# Side-chain substitutions in a minibinder against a PAS domain-containing protein

The binder covers a largely nonpolar surface formed by β-strands of its target, a PAS domain-containing protein from Lachnospiraceae, together with the helices and loops around them. It is a 64-residue minibinder with two helices. All structures and binding effects described here are computed predictions, not measurements.

Target sequence, possibly a single domain of the protein: MIHMSSVLASIKQGILICNKEGKIVYFNDTYGKMLGKRLEEVAGMPISKLRPGAQVPQVLRKGRKKENILRTEGNQEYYTNIYPILENEILTGTISIVTTIDKEKRKTQKKETLQKRVREFEKKEIEEMLFLYGYDTEGKKKVAKELGISLATLYNKLSF

Starting binder sequence: HETEEELDEELDELLREFQEFLREVDRVLGEASPEEYAAWVRTQEEKFVRFVRILAELQELEAQ

Predicted structure:
């Protein structure tokens, strides 16, 4: 049996896309309800003007993802993951995914210190190889092949 | 269900589609009314759904 949650997950999550200047390109209805705005009202506005604490500008400046950003909106708690959209090291925007907090997942966040260090080491190694093989798509494919990982896995490690 | 190779090909194609989409956004946002812009960008939602799905599948692979 297919997990219904995996089929519907993107519908339940809030999605926000910003351009390289941090201006709103798109959000789905789920995100719009949390913001209290329609896309028509705010497209092209900097997200930081609507949400001064938004971390999108930081992701754009650093080119590195931010995960598990805790937010409270009324009585609802949720976390935000923000991913840079990169093509050949060119930052073109961000995608933010907003998810209702699962209280049981809070208990596991403390155990990620070692995993975070391993991920940072992996990212450093990948970046060094990209310098050698090139940052274009062909260079990324060579790095992925040399490391025995998929291109999708390489992108994941670089974006996070 | 998808293999790693299939995810790789899909991600590569999707990244190219995102570049093209974002270039068009600047033009459409500057030329269209807010309602026309919103209607247009909503026709592009498949790209966003595909990207979110790929991220979820990658997270599942990492959890193994």

Each trial modifies the best design so far and is compared with it.

## The second helix at the edges of the site

With A38H, in the second helix, the binder is predicted to bind the target far less readily. Binder A38 fits its methyl group against target L39 and E40, whereas the variant cannot be placed reliably on the target. An imidazole ring may be too bulky for this spot. Alanine stays.

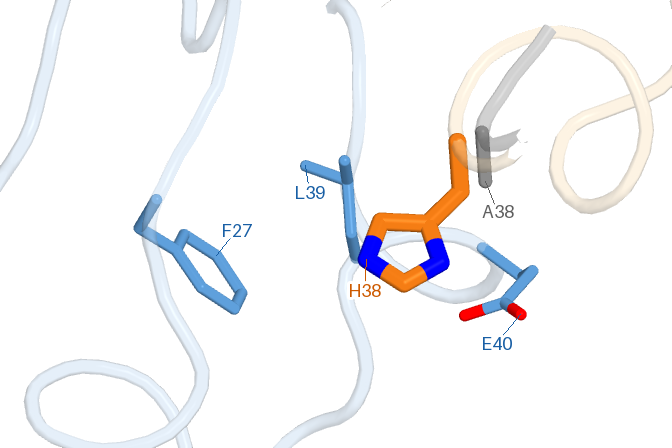
A38H is overlaid on the earlier pose near target F27, L39 and E40, with the old side chain gray, the new one orange and the target residues blue. Throughout, dashed lines are the polar contacts of just the one model drawn; only those that persist from model to model count as bonds in the text.

In the next trial, L58I keeps predicted binding about steady. Near the end of the second helix, either isomer rests against target A152 and N156. Binder E45 and V49 pick up contacts with target L8 and M4, without evident benefit, and the substitution is not kept.

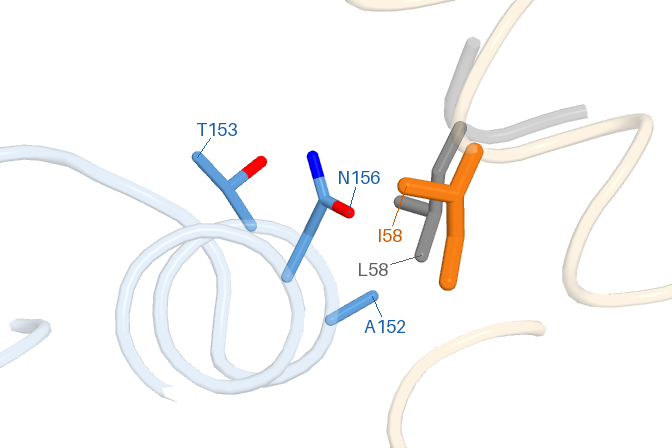
L58I is shown beside target A152, T153 and N156.

The binder with F48D+L58F+E62Y is predicted to fall far short of the best design so far. Before the change, binder F48 lies on target I17 and Y26, binder L58 meets target A152 and N156, and binder E62 forms a salt bridge with target R119 and a hydrogen bond with N156. The variant has no dependable pose. Burying a carboxylate in place of a phenyl ring is a plausible cause, but the three effects cannot be separated. None is retained.

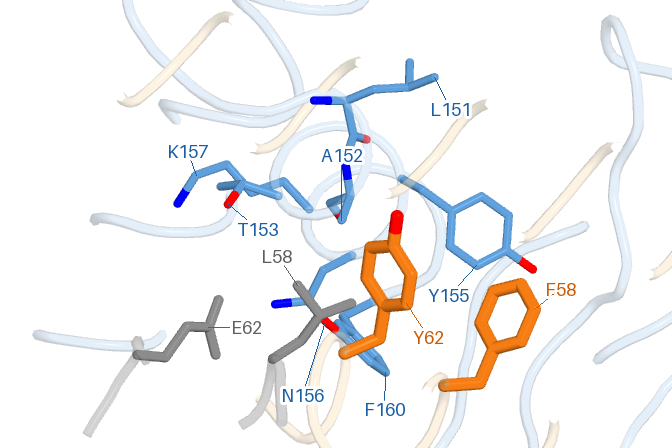
E62Y and L58F are overlaid on the earlier pose near target A152, Y155, N156 and F160.

## The first helix and the strand surface

With F18L, the binder is now predicted to bind more readily. Both side chains reach from the first helix to target I85, but with leucine the pose shifts and binder L15 and L22 meet that residue too. The smaller side chain may let the helix settle more closely around this nonpolar strand position. F18L is carried forward.

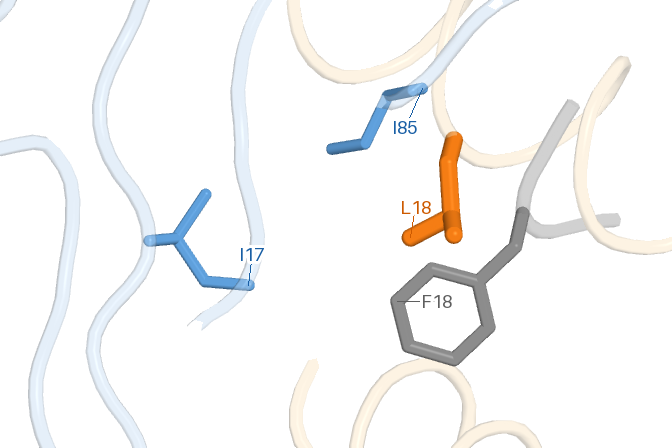
F18L is shown with target I17 and I85.

Here D8Q raises predicted binding. Binder D8, early in the first helix, forms hydrogen bonds around target S150 in the starting design, but has no stable target contact in the best design so far. Glutamine has none either. The substitution removes a negative charge, though the contacts do not explain the gain. D8Q is carried forward.

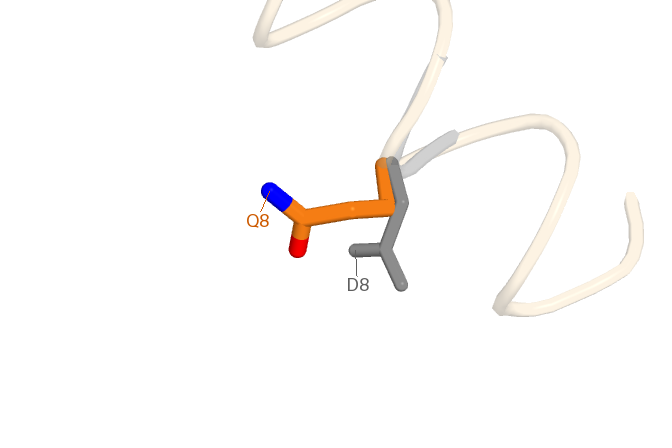
D8Q is shown with the old binder overlaid on the new pose and no target residue near enough to draw.

The binder with V49I+A56N+E57L is predicted to outbind the best design so far. All three positions lie in the second helix. Binder V49 touches target L8, while the larger isoleucine reaches target A9 and I11. The amide of binder N56 forms a hydrogen bond with target Q13, where alanine has no lasting partner, and position 57 makes no steady contact in either form.

The pose also shifts around target E87. Binder R23 takes over a salt bridge to it from binder R16, the like charge of binder D12 is no longer close by, and binder Q19 gains a hydrogen bond to the backbone of target L86. No single substitution can be credited, and all three are carried forward.

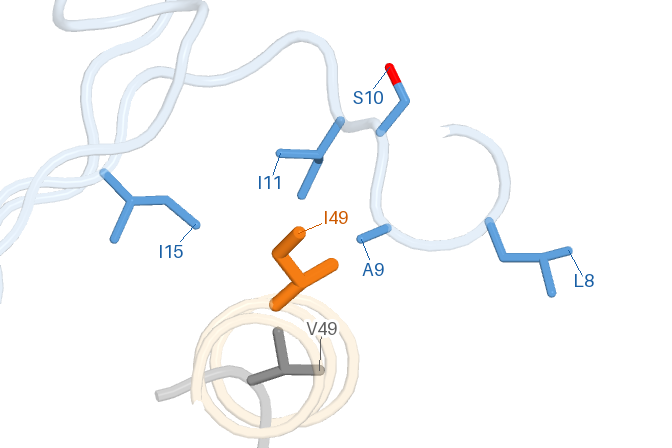
V49I is shown among target L8, A9, S10, I11 and I15.

With L18F+Q19E+N56A, the binder is expected to bind far less readily. Binder F18 touches target I17 as well as I85. Binder E19 loses the hydrogen bond to the target L86 backbone and puts a negative charge beside target E87, while binder A56 gives up the bond to target Q13 and only grazes L132. In the shifted pose, the salt bridge from binder R23 is also gone. Repulsion and lost polar contacts could both contribute, and the set is discarded.

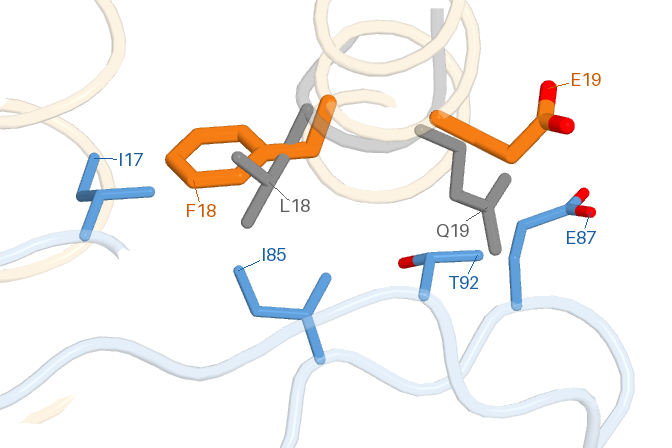
Q19E and L18F are shown near target I17, I85, E87 and T92, with the old binder overlaid on the new pose.

## Around the target's strand tyrosines

Here F21L+V41M+E45Q sharply lowers predicted binding. In the first helix, leucine loses the contact that binder F21 makes with target V25. In the second, binder M41 keeps valine's contacts with target Y26 and L39 and adds target V25, and binder Q45 preserves the hydrogen bond to Y26. The pose moves, separating binder R23 from target E87. That loss, or the missing aromatic ring, may outweigh the added methionine contact. The set is not kept.

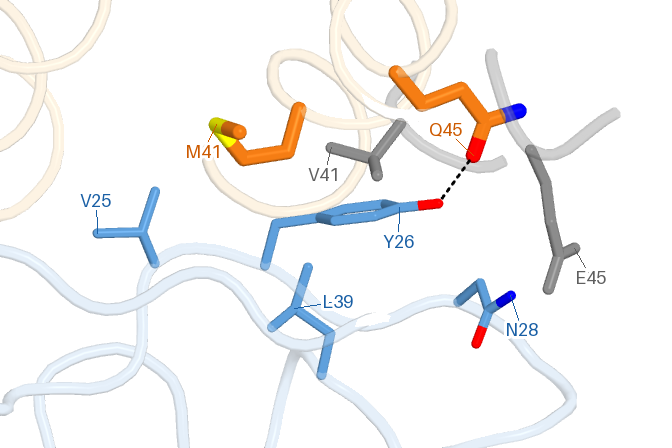
V41M and E45Q are shown with target V25, Y26, N28 and L39.

The binder with L55Y is predicted to underperform the best design so far by a wide margin. Binder L55, in the second helix, touches both Y83 and F160 of the target. Tyrosine keeps the Y83 contact and adds a hydrogen bond to it, but loses F160, and the shifted binder also loses the hydrogen bond from its D26 to target N19. Accommodating the larger ring probably costs more than the new bond returns. Leucine stays.

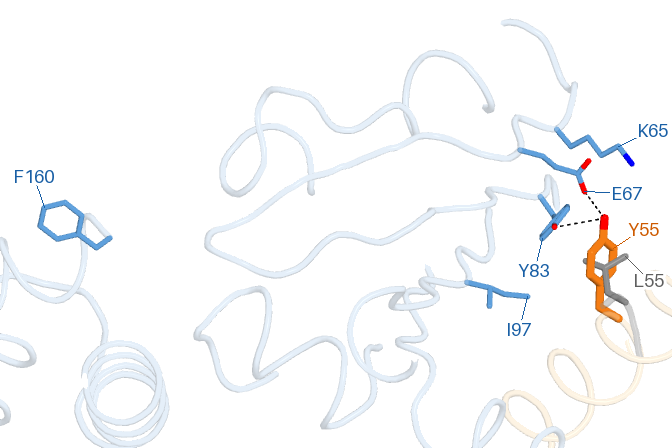
L55Y is shown near target E67, Y83, I97 and F160.

## Polar borders and neighbouring packing sites

With E62S, the binder is predicted to bind about as before. In the best design so far, binder E62, at the end of the second helix, lies against target R119 without the salt bridge seen at the start. The shorter serine has no stable contact, which suggests that this touch contributes little. E62S is not adopted.

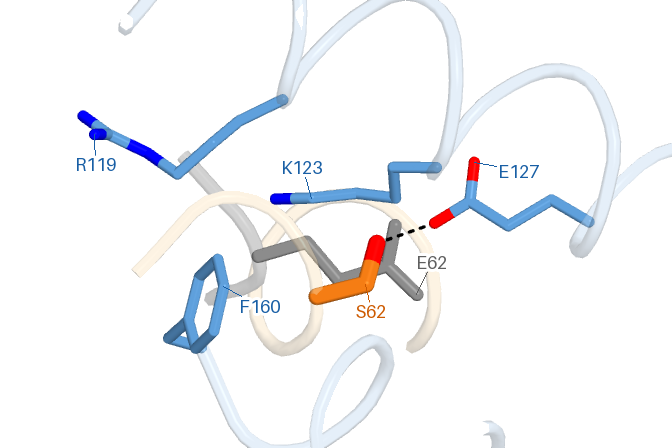
E62S is shown with target R119, K123, E127 and F160.

Here R23H lowers predicted binding. Binder R23 extends from the first helix to lie along target E87 and form a salt bridge with it. Histidine, shorter and mostly uncharged, only brushes target T92, and binder D26 stops packing against target N19 as the pose shifts. This single substitution supports a useful role for the charge pair, and arginine is retained.

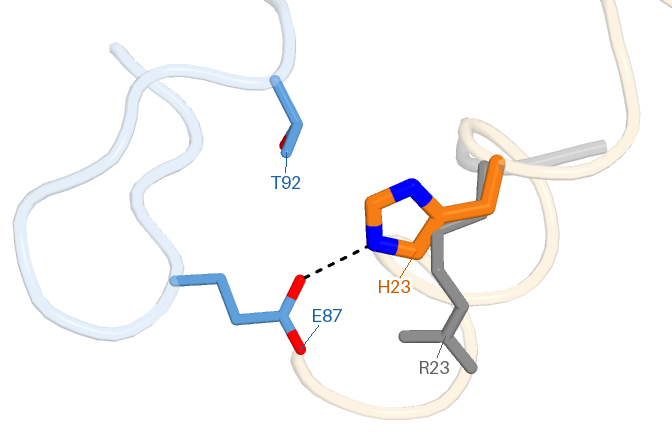
R23H is shown near target E87 and T92, with the old binder overlaid on the new pose.

The binder with L18K falls far below the best design so far in predicted binding. Lysine exchanges leucine's nonpolar contact with target I85 for a hydrogen bond to the target L86 backbone. The pose changes and its neighbours in the first helix lose contacts: binder Q19 with that same backbone, binder F21 with target V25, and binder L22 with target I85. A charged group seems poorly suited to this hydrophobic cluster, and leucine stays.

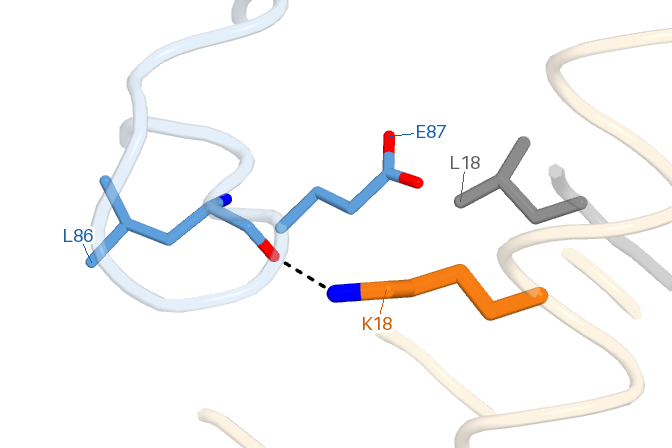
L18K is shown near target L86 and E87, with the old binder overlaid on the new pose.

With E46R, the binder is expected to bind much as before. Binder E46, midway along the second helix, only skims target S5 and A9, and after a shift in pose arginine makes a similarly marginal contact with target M4. Such light engagement may explain why a charge reversal is tolerated. The substitution is not kept.

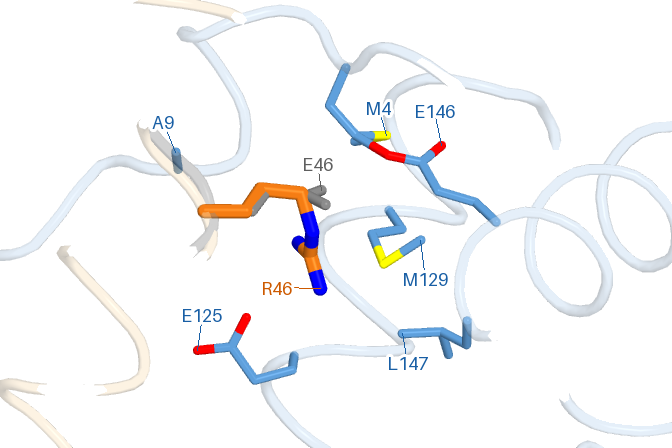
E46R is shown near target M4, A9, E125 and E146, with the old binder overlaid on the new pose.

## From the start of the second helix to the central strands

Here L18F+Y37I+A39Q greatly lowers predicted binding. Beforehand, binder L18 touches target I85, binder Y37 lies against target V25 and A43 and forms a hydrogen bond with the V25 backbone, and binder A39 has no steady partner. No reliable pose emerges for the variant. Isoleucine cannot supply tyrosine's side-chain hydrogen bond, and L18F reverses an earlier gain, but the share of each substitution is unknown. All are dropped.

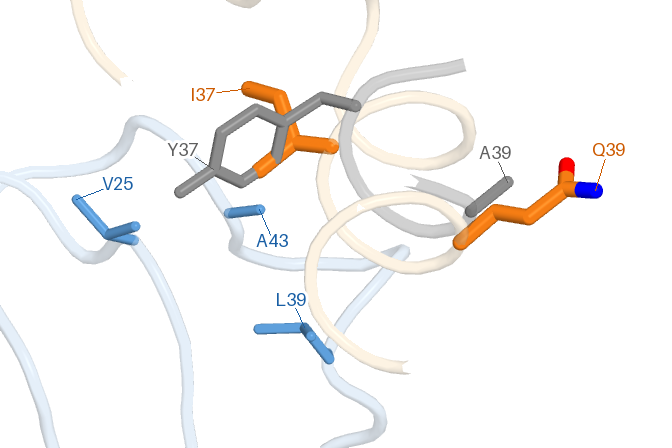
Y37I and A39Q are shown with target V25, L39 and A43.

The binder with P34I+E46D+E62R is predicted to underperform the best design so far. At the start of the second helix, isoleucine touches target E40 as proline does. Binder D46 loses the faint contacts with target S5 and A9, and binder R62 loses the contact with target R119, whose charge it now shares. The pose shifts, breaking the links from binder Q19 and R23 to target L86 and E87, although Q19 finds target I90 and T92 instead. These distant changes may matter more than the local ones. The set is not retained.

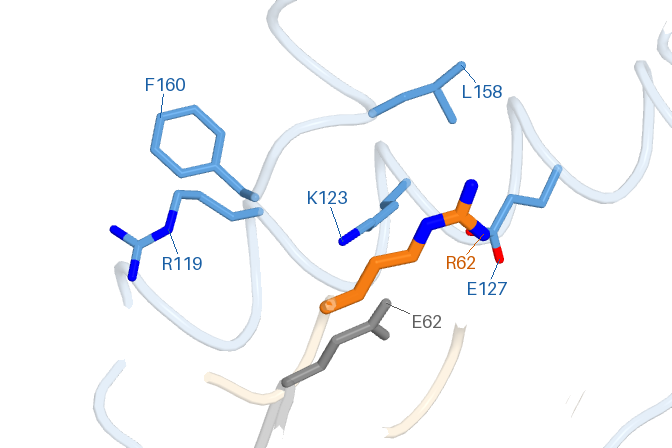
E62R is shown near target R119, K123, E127 and F160.

With R42H, modelled binding remains about the same. Binder R42, in the second helix, forms a salt bridge with target E40 in the starting design but scarcely reaches it in the best design so far, so there is probably little to lose. Histidine makes no stable contact, and binder A38 also parts from target E40. Arginine stays.

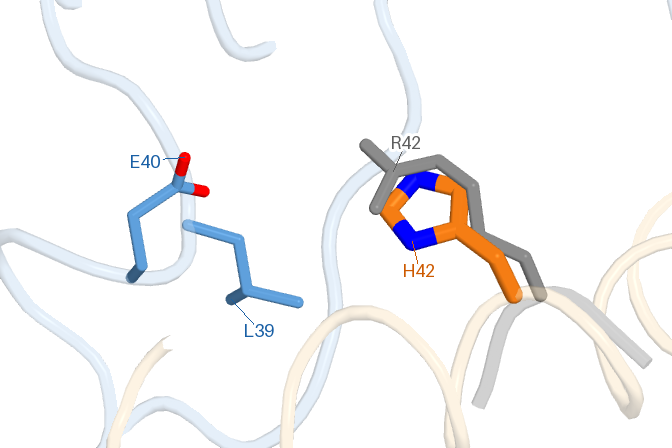
R42H is shown beside target L39 and E40.

Here Q44Y keeps predicted binding roughly steady. Neither side chain at this second-helix position engages the target consistently, which may be why the larger ring is tolerated. As the pose shifts, binder L18 gains target I17, while binder P34 and V41 lose target E40 and L39, respectively. Q44Y is not carried forward.

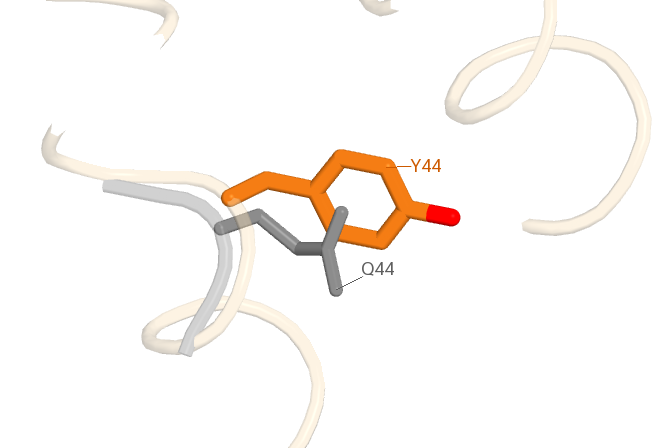
Q44Y is shown with the old binder overlaid on the new pose and no target residue close enough to appear.

The binder with L15G+F48I+V52I is predicted to bind far more weakly than the best design so far. Glycine removes the contacts of binder L15 with target I85 and F160, and may also destabilize the first helix. In the second helix, binder I48 still meets target I17 and Y26, while binder I52 keeps target I15 and I97 and trades I11 for I95. The shifted pose loses the hydrogen bond from binder D26 to target N19 and the packing of binder R23 against target E87. The missing leucine is a plausible cause, though it is not tested alone. None of the three is kept.

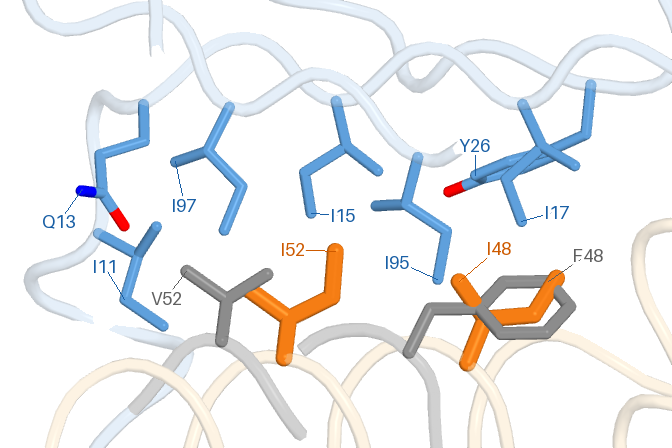
V52I and F48I are shown among target I11, I15, I17, Y26, I95 and I97.

## The complete interface

The best design overall carries D8Q+F18L+V49I+A56N+E57L. Its predicted binding is far better than that of the starting design, and its interface is modelled with confidence.

Final binder sequence: HETEEELQEELDELLRELQEFLREVDRVLGEASPEEYAAWVRTQEEKFIRFVRILNLLQELEAQ

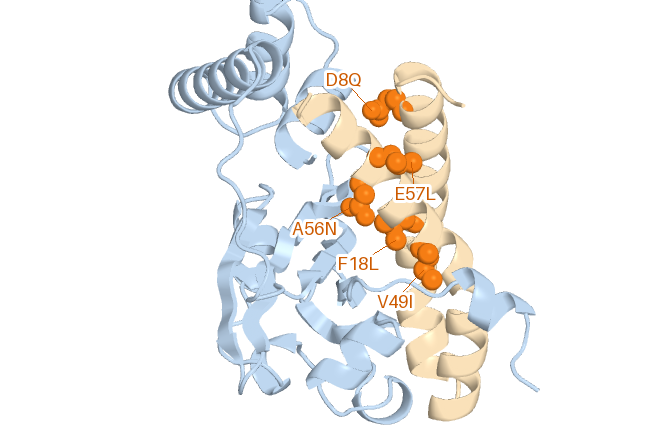
The final complex is shown with the target pale blue, the binder pale orange and the side chains that differ from the start as orange spheres.

The predictions favor a binder that covers the target's strands with closely fitted nonpolar side chains. On the first helix, leucines at 15, 18 and 22 gather around target I85, with leucine preferred to phenylalanine or lysine at 18, and binder F21 covers target V25. On the second, binder F48, I49, F51 and V52 cover target I11, I15, I17, Y26, I95 and I97. Position 55 favors leucine over tyrosine against target Y83 and F160, and position 38 favors the small alanine over histidine.

Around this core, the favored design places matched polar groups. The clearest case is arginine at binder position 23, opposite target E87. Hydrogen bonds also run from binder Q19 and Y37 to the target backbone, and from binder D26, E45, N56 and Q59 to target N19, Y26, Q13 and Y83, respectively, although no trial isolates their value. Glutamine is preferred to aspartate at binder position 8 for reasons the contacts do not reveal, and the single substitutions tried at 42, 44, 46, 58 and 62 make little predicted difference.

The predictions argue against extra bulk at closely fitted positions and against charge within the nonpolar core. Less directly, they also disfavor an acidic side chain next to target E87 and glycine in place of a packing leucine. A new hydrogen bond is not expected to help if making it pulls the binder away from its other contacts.